The target was an IPExxxVDY family protein.

Target sequence: MATVKLSLNTDQITEEFFEDTKLLGIVTTVKDYKFCWNLNNLLELDFRINHEIEIKLKRKRRLYFFSVYEYRDPNSSLCHYLYNNLHDGEFLLPEFKHLDFLWLMKNDTVTDDYLEQVKAWLREIPGVQLITELTNEKIKNKDYLIF

Starting minibinder sequence: SREEARAEVIDLGFKATQAADDPDELEEAMRLFERALAIARREGFDDIVRKIEKGMAFVRRRRQ

Backbone model:
């Protein structure tokens, strides 16, 4: 359950999960599965739903489920996770209702130079309107991204 | 088409960027950037040329 936890172990889990991560927010005219499909075809990536990951959030007495797309480089430690920020009328990160997707880079160090290059190329993908880095101080509900 | 060329340049540039993050792949990164640069210059994608040139400079710095 990805519902908010109030224990000290929850804070430690959150800090460990986001260690050495970078997070991008994306605004795009291409929505849903089509965005992930375009990334895979244009950039020859292999984002696929990880069926072992399902984020379950309780909001307004209703359960919401968010799938996570995962791309893992078989020859490096870097993993890429793509979240749809909107599903079934509910936002994964409600403080960022204007963002369509969240892209997490995890399990390896991502330098600022590398991140800026990645952002520059993502901006050239048809339909992408905005790419912004979401730093820890900007995110109220980063625990909702934990799986 | 010009749209297909743009897609190819973006693909090559992104692949080059990924390769440039690995010190053992810097020659591959440069080859991919050079291919992207040739296409971008031929098609007149000036903003993209600038992006490729920044990426190539990054690769050169990592070689040192």
């Amino acid at each position: 359950m990805a519902t908010v936890k109030l224990s000290l172990n929850t804070d430690q889990i959150t800090e460990e999960f986001f260690e050495d991560t970078k997070l991008l927010g994306i605004v795009t005219t291409v929505k849903d599965y089509k965005f992930c499909w375009n990334l895979n075809n244009l950039l020859e990536l292999d984002f696929r739903i990880n069926h072992e990951i399902e984020i379950k959030l309780k909001r307004k007495r209703r359960l919401y489920f968010f799938s996570v797309y995962e791309y893992r480089d078989p020859n490096s430690s870097l993993c890429h996770y793509l979240y749809n920020n909107l599903h079934d009328g509910e936002f994964l990160l409600p403080e960022f209702k204007h963002l369509d997707f969240l892209w997490l880079m995890k399990n390896d160090t991502v330098t600022d130079d590398y991140l800026e290059q990645v952002k520059a190329w993502l901006r050239e993908i048809p339909g992408v309107q905005l790419i912004t880095e979401l730093t820890n101080e900007k995110i109220k509900n980063k625990d909702y991204l934990i799986f | 088409s010009r749209e297909e060329a743009r897609a190819e340049v973006i693909d090559l540039g992104f692949k080059a960027t990924q390769a440039a993050d690995d010190p053992d792949e810097l020659e591959e990164a440069m080859r991919l950037f050079e291919r992207a640069l040739a296409i971008a210059r031929r098609e007149g994608f000036d903003d993209i040329v600038r992006k490729i040139e920044k990426g190539m400079a990054f690769v050169r710095r990592r070689r040192q």

All structures and binding outcomes described here were computed, and none was measured experimentally.

## Variant 1: D21N

Binder D21, in helix 1, lay against target Y114. Provided D21N was present, the binder's predicted hold on the target tightened greatly. N21 still met Y114, while binder Q18 gained a hydrogen bond to target Y71 and binder R61 a salt bridge to target D113. Removing a negative charge probably suited this acidic site. The variant became the template, the best design so far, on which subsequent changes were made.

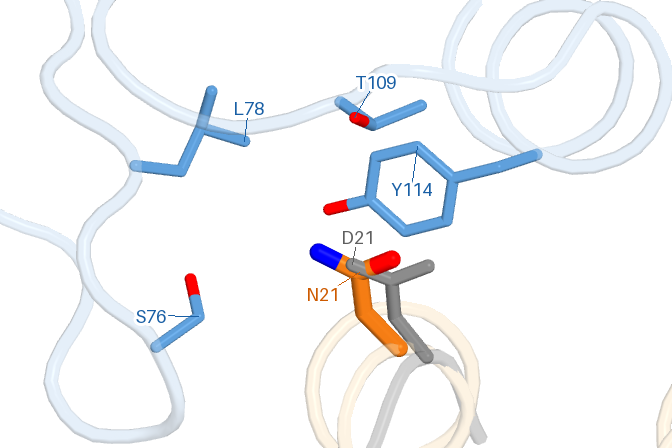
D21N beside target S76, L78 and Y114, with the old side chain in gray, the new one in orange and target residues in blue. The close-ups each come from a single predicted structure, whose polar contacts are dashed; a bond that most other predictions lack is treated as absent in the text.

## Variant 2: K51E

Binder K51, in helix 3, contacted target A120, W121 and E124, forming a salt bridge with the last. Checked in silico, K51E looked like a major downgrade. No reliable binding pose emerged, plausibly because the charge reversal turned attraction to E124 into repulsion.

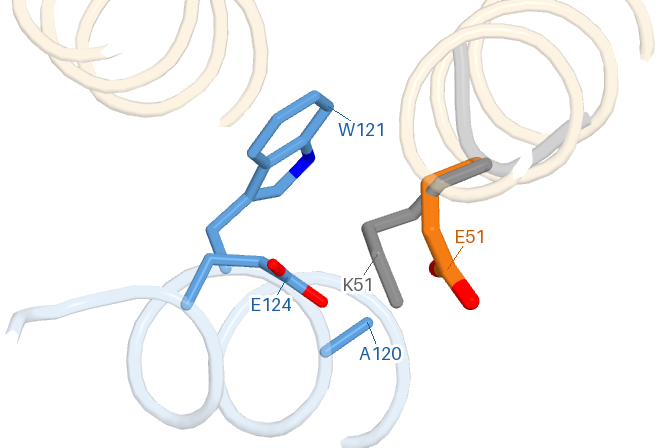
K51E, superimposed on the template's pose, with target A120, W121 and E124.

## Variant 3: I10G

In helix 1, binder I10 rested against target E124. Next to the template, the I10G variant was predicted to bind far worse. It could not be placed on the target with confidence. Glycine removes the side chain and favors helices poorly, so both packing and helix stability may have suffered.

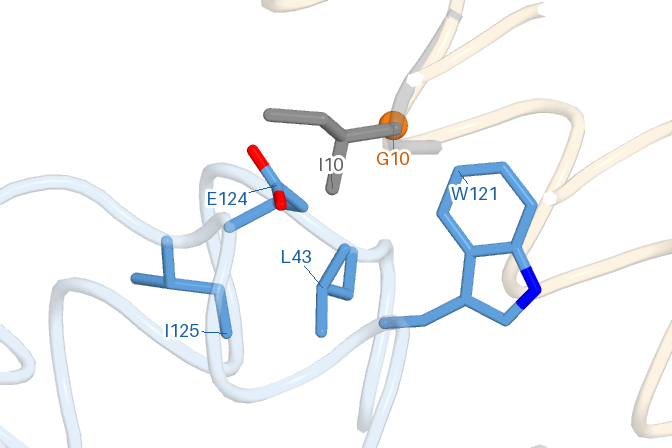
I10G, overlaid on the template's pose, with target L43, W121 and E124.

## Variant 4: T17W

Binder T17, in helix 1, touched target Y114 and Q117 and hydrogen-bonded to target W121. When T17W was tried, modelled binding dropped sharply. The arrangement of the complex became uncertain. Tryptophan lacks threonine's hydroxyl and was probably too large for the space among these residues.

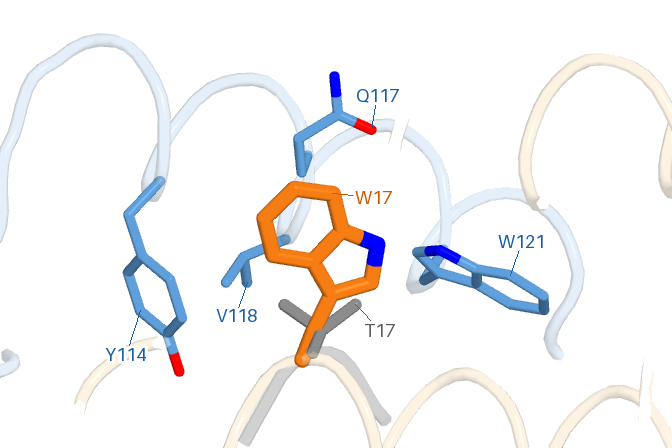
T17W among target Y114, Q117, V118 and W121.

## Variant 5: F14Y

Binder F14, in helix 1, occupied a hydrophobic patch formed by target L43, L45, W121 and L122. Following F14Y, the target was expected to be bound less well than by the template. Y14 retained the same neighbors, suggesting that the cost lay in placing a polar hydroxyl in nonpolar surroundings.

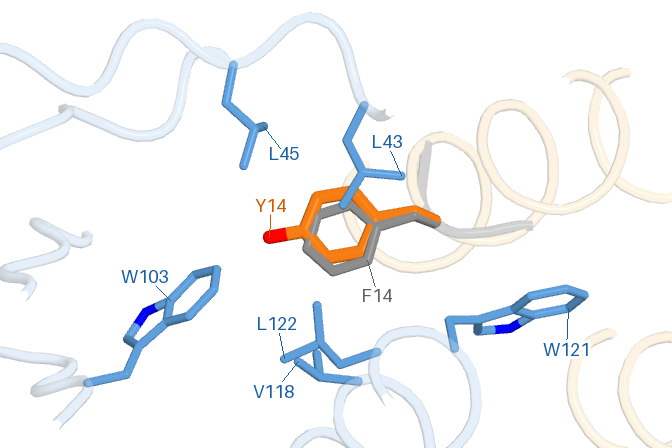
F14Y with target L43, L45, W121 and L122.

## Variant 6: T17F

This change replaced binder T17, which sat against target Y114 and Q117 and hydrogen-bonded to W121, with phenylalanine. With T17F present, the computed hold on the target loosened greatly. As with tryptophan, no dependable pose was found, consistent with a need for small size, a hydroxyl, or both.

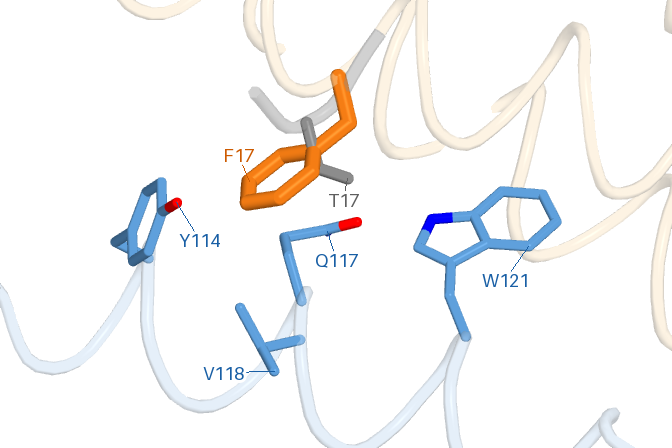
T17F beside target Y114, Q117, V118 and W121.

## Variant 7: I10M

Binder I10, which contacted target E124, was changed to the longer, unbranched methionine. In silico, I10M appeared to be a large downgrade. M10 reached target L43 and W121 as well as E124, but neighboring contacts shifted. Among other differences, binder F14 exchanged target L122 for V118, and binder D11 replaced K15 in lying against target E44. The extra reach may have disturbed a fit that isoleucine supported.

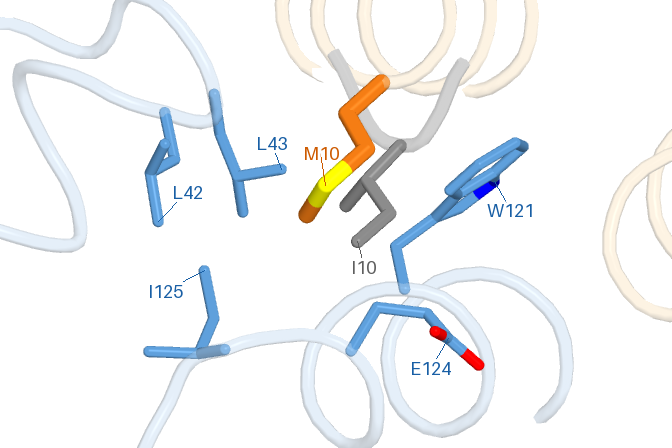
I10M with target L43, W121, E124 and I125.

## Variant 8: F14V

Valine replaced binder F14, whose ring met target L43, L45, W121 and L122. Compared with the template, the F14V variant bound far worse in the prediction. Its position on the target was unresolved. Valine, although hydrophobic, was probably too short to fill the patch.

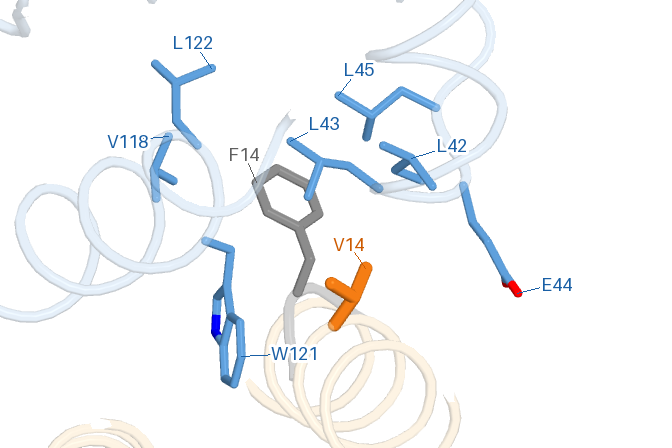
F14V amid target L43, L45, V118, W121 and L122.

## Variant 9: I48L

Binder I48, in helix 3, leaned on target W121. When I48L was tried, binding rose, according to the model. L48 lay against target E124 instead. That exchange did not clearly explain the gain, although leucine's different branching and greater helix preference may have helped. I48L joined D21N in the template.

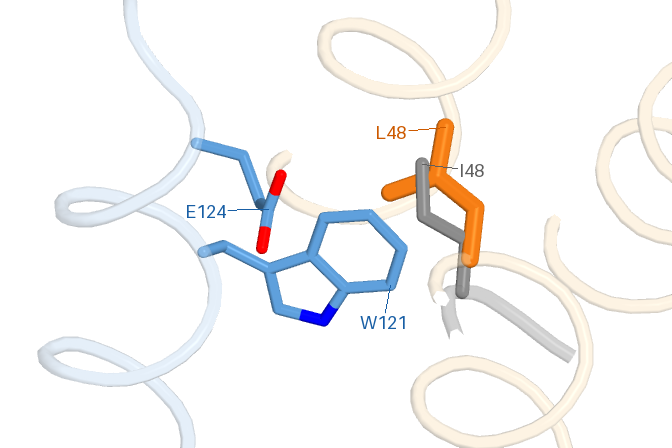
I48L next to target W121 and E124.

## Variant 10: K15H

Binder K15, in helix 1, lay alongside target E44 and formed a salt bridge with it. Following K15H, the target was predicted to be bound more weakly than by the template. H15 hydrogen-bonded to the backbone of target L43. Binder V9 gained contact with target W121, while binder Q18 lost its bond to target Y71. Losing that bond and the salt bridge probably outweighed the additions.

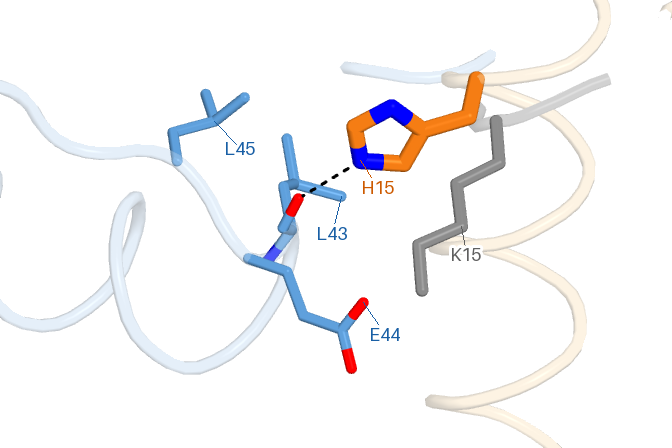
K15H with target L43, E44 and L45.

## Variant 11: Q18S

Binder Q18, in helix 1, hydrogen-bonded to target Y71. Once Q18S was present, the binder's modelled grip loosened markedly. S18 only grazed target D73 and Y114, and binder F58 lost contact with Y114. Serine was apparently too short to reach Y71 as glutamine had.

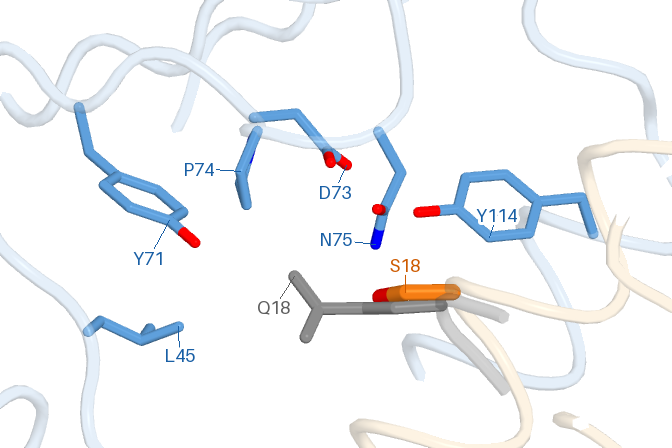
Q18S near target Y71, D73 and Y114.

## Variant 12: A7E

Binder A7, in helix 1, made only marginal contact with target L42. Checked computationally, A7E looked about neutral. E7 made fuller contact with L42, but a charged side chain presumably gained little from a leucine at the interface's edge. The template kept alanine.

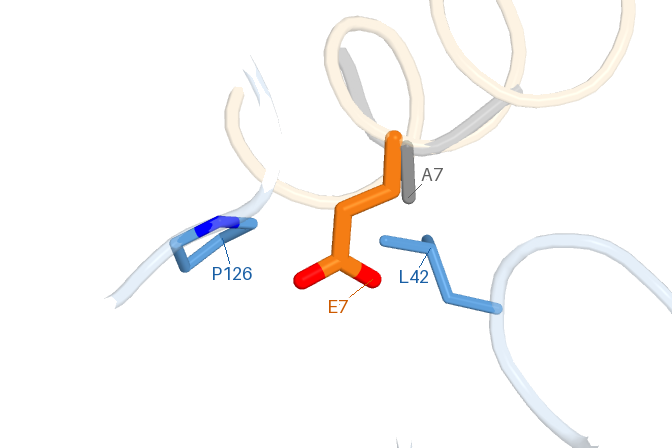
A7E beside target L42 and P126.

## Variant 13: K51H

In the template, binder K51 touched target A120, W121 and E124, with a hydrogen bond to the A120 backbone and a salt bridge to E124. Relative to that design, the K51H variant was predicted to bind worse. H51 kept these neighbors and hydrogen-bonded to E124, but lacked the salt bridge and backbone bond. Binder Q18 and F58 also lost their respective contacts with target Y71 and Q117. Mostly uncharged, histidine seemed an incomplete substitute for lysine.

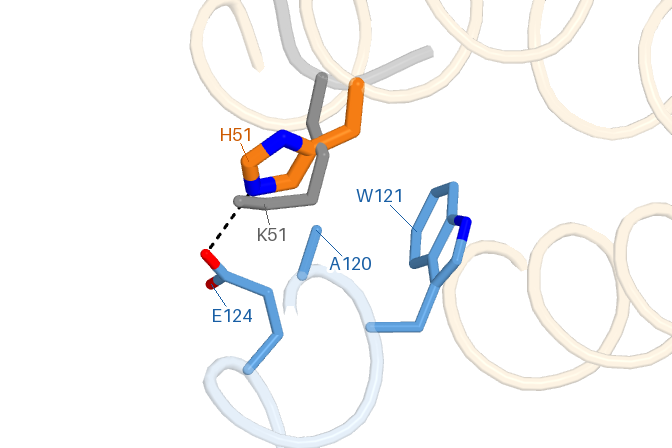
K51H with target A120, W121 and E124.

## Variant 14: N21D

Binder N21, which rested on target Y114, was returned to aspartate. After N21D, the target was expected to be bound far less well than by the template. D21 still touched Y114. Because the two side chains are similar in shape, the result again pointed to a penalty for negative charge or for losing the amide's hydrogen-bond donor.

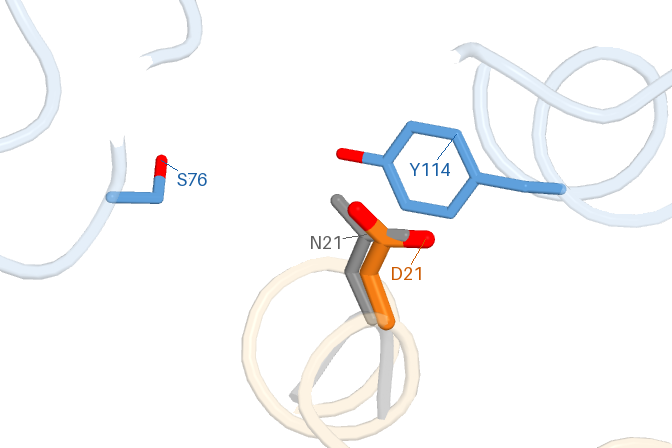
N21D next to target S76 and Y114.

## Variant 15: D11R

Binder D11, in helix 1, sat close to the likewise negative target E44. When D11R was tested, computed binding rose. R11 lay against target L43 and E44 and formed a salt bridge with E44. The gain probably came from replacing repulsion with attraction, aided by the longer side chain's packing. D11R was carried into the template.

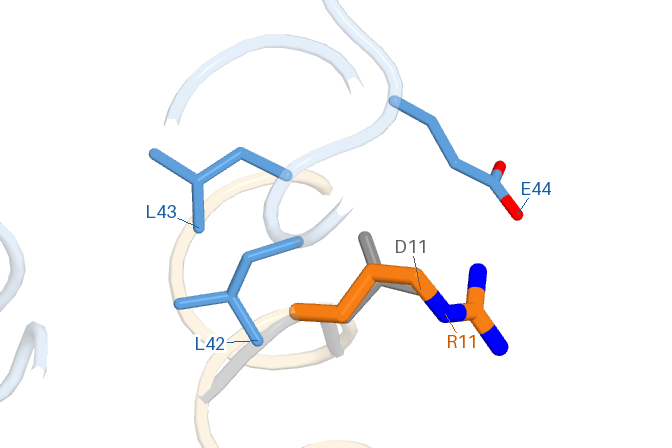
D11R with target L42, L43 and E44.

## Variant 16: F58Y

Binder F58, in helix 3, contacted target D113, Y114 and Q117. Following F58Y, the target was predicted to be bound about as well as by the template. Y58 kept the same partners, whose polarity may explain why a hydroxyl was tolerated here but not at binder position 14. The change was not retained.

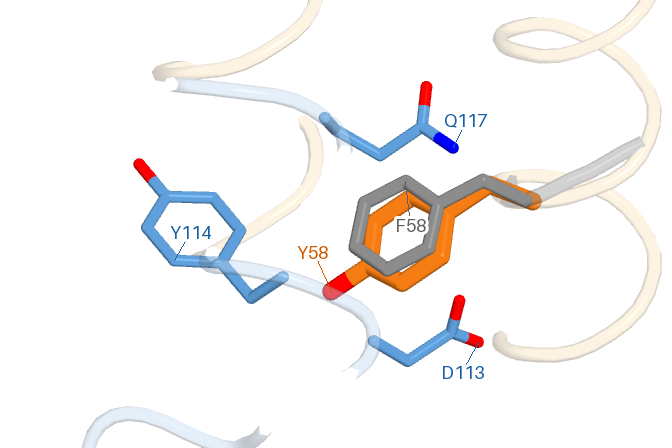
F58Y beside target D113, Y114 and Q117.

## Final design and target preferences

The best design overall carried D11R, D21N and I48L, and was predicted to bind far better than the starting sequence, with a confidently modelled interface.

Final sequence: SREEARAEVIRLGFKATQAANDPDELEEAMRLFERALAIARREGFDDLVRKIEKGMAFVRRRRQ

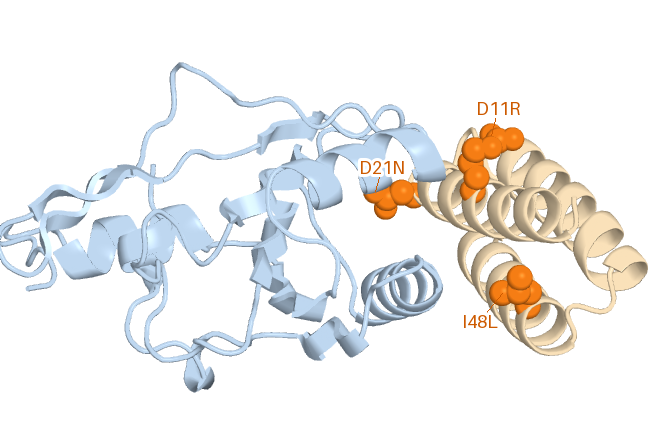
The whole final complex, with the target in pale blue, the binder in pale orange and side chains that differ from the start as orange spheres.

The predictions favored a binder whose helices 1 and 3 fitted closely around target W121 and the adjoining leucines. At binder position 14, they preferred a large nonpolar ring, with phenylalanine outperforming both tyrosine and valine. Position 17 suited the small, hydrogen-bonding threonine over bulky aromatics. Shape also seemed to matter among aliphatic residues, since isoleucine was preferred to methionine or glycine at position 10, and leucine to isoleucine at position 48.

Around this core, the models favored long, positive side chains facing the target's acids, with binder R11 and K15 near target E44 and binder K51 against target E124. Binder R6 and R61 also formed salt bridges, to target E124 and D113 respectively, but were not varied. Neutral amides suited the polar flank, where binder Q18 reached target Y71 and, in the final model, binder N21 hydrogen-bonded to target S76. Binder positions 7 and 58 each tolerated the change tried. The predictions argued against acidic residues at binder positions 11, 21 and 51, histidine in place of the lysines at 15 and 51, and a shortened side chain at position 18.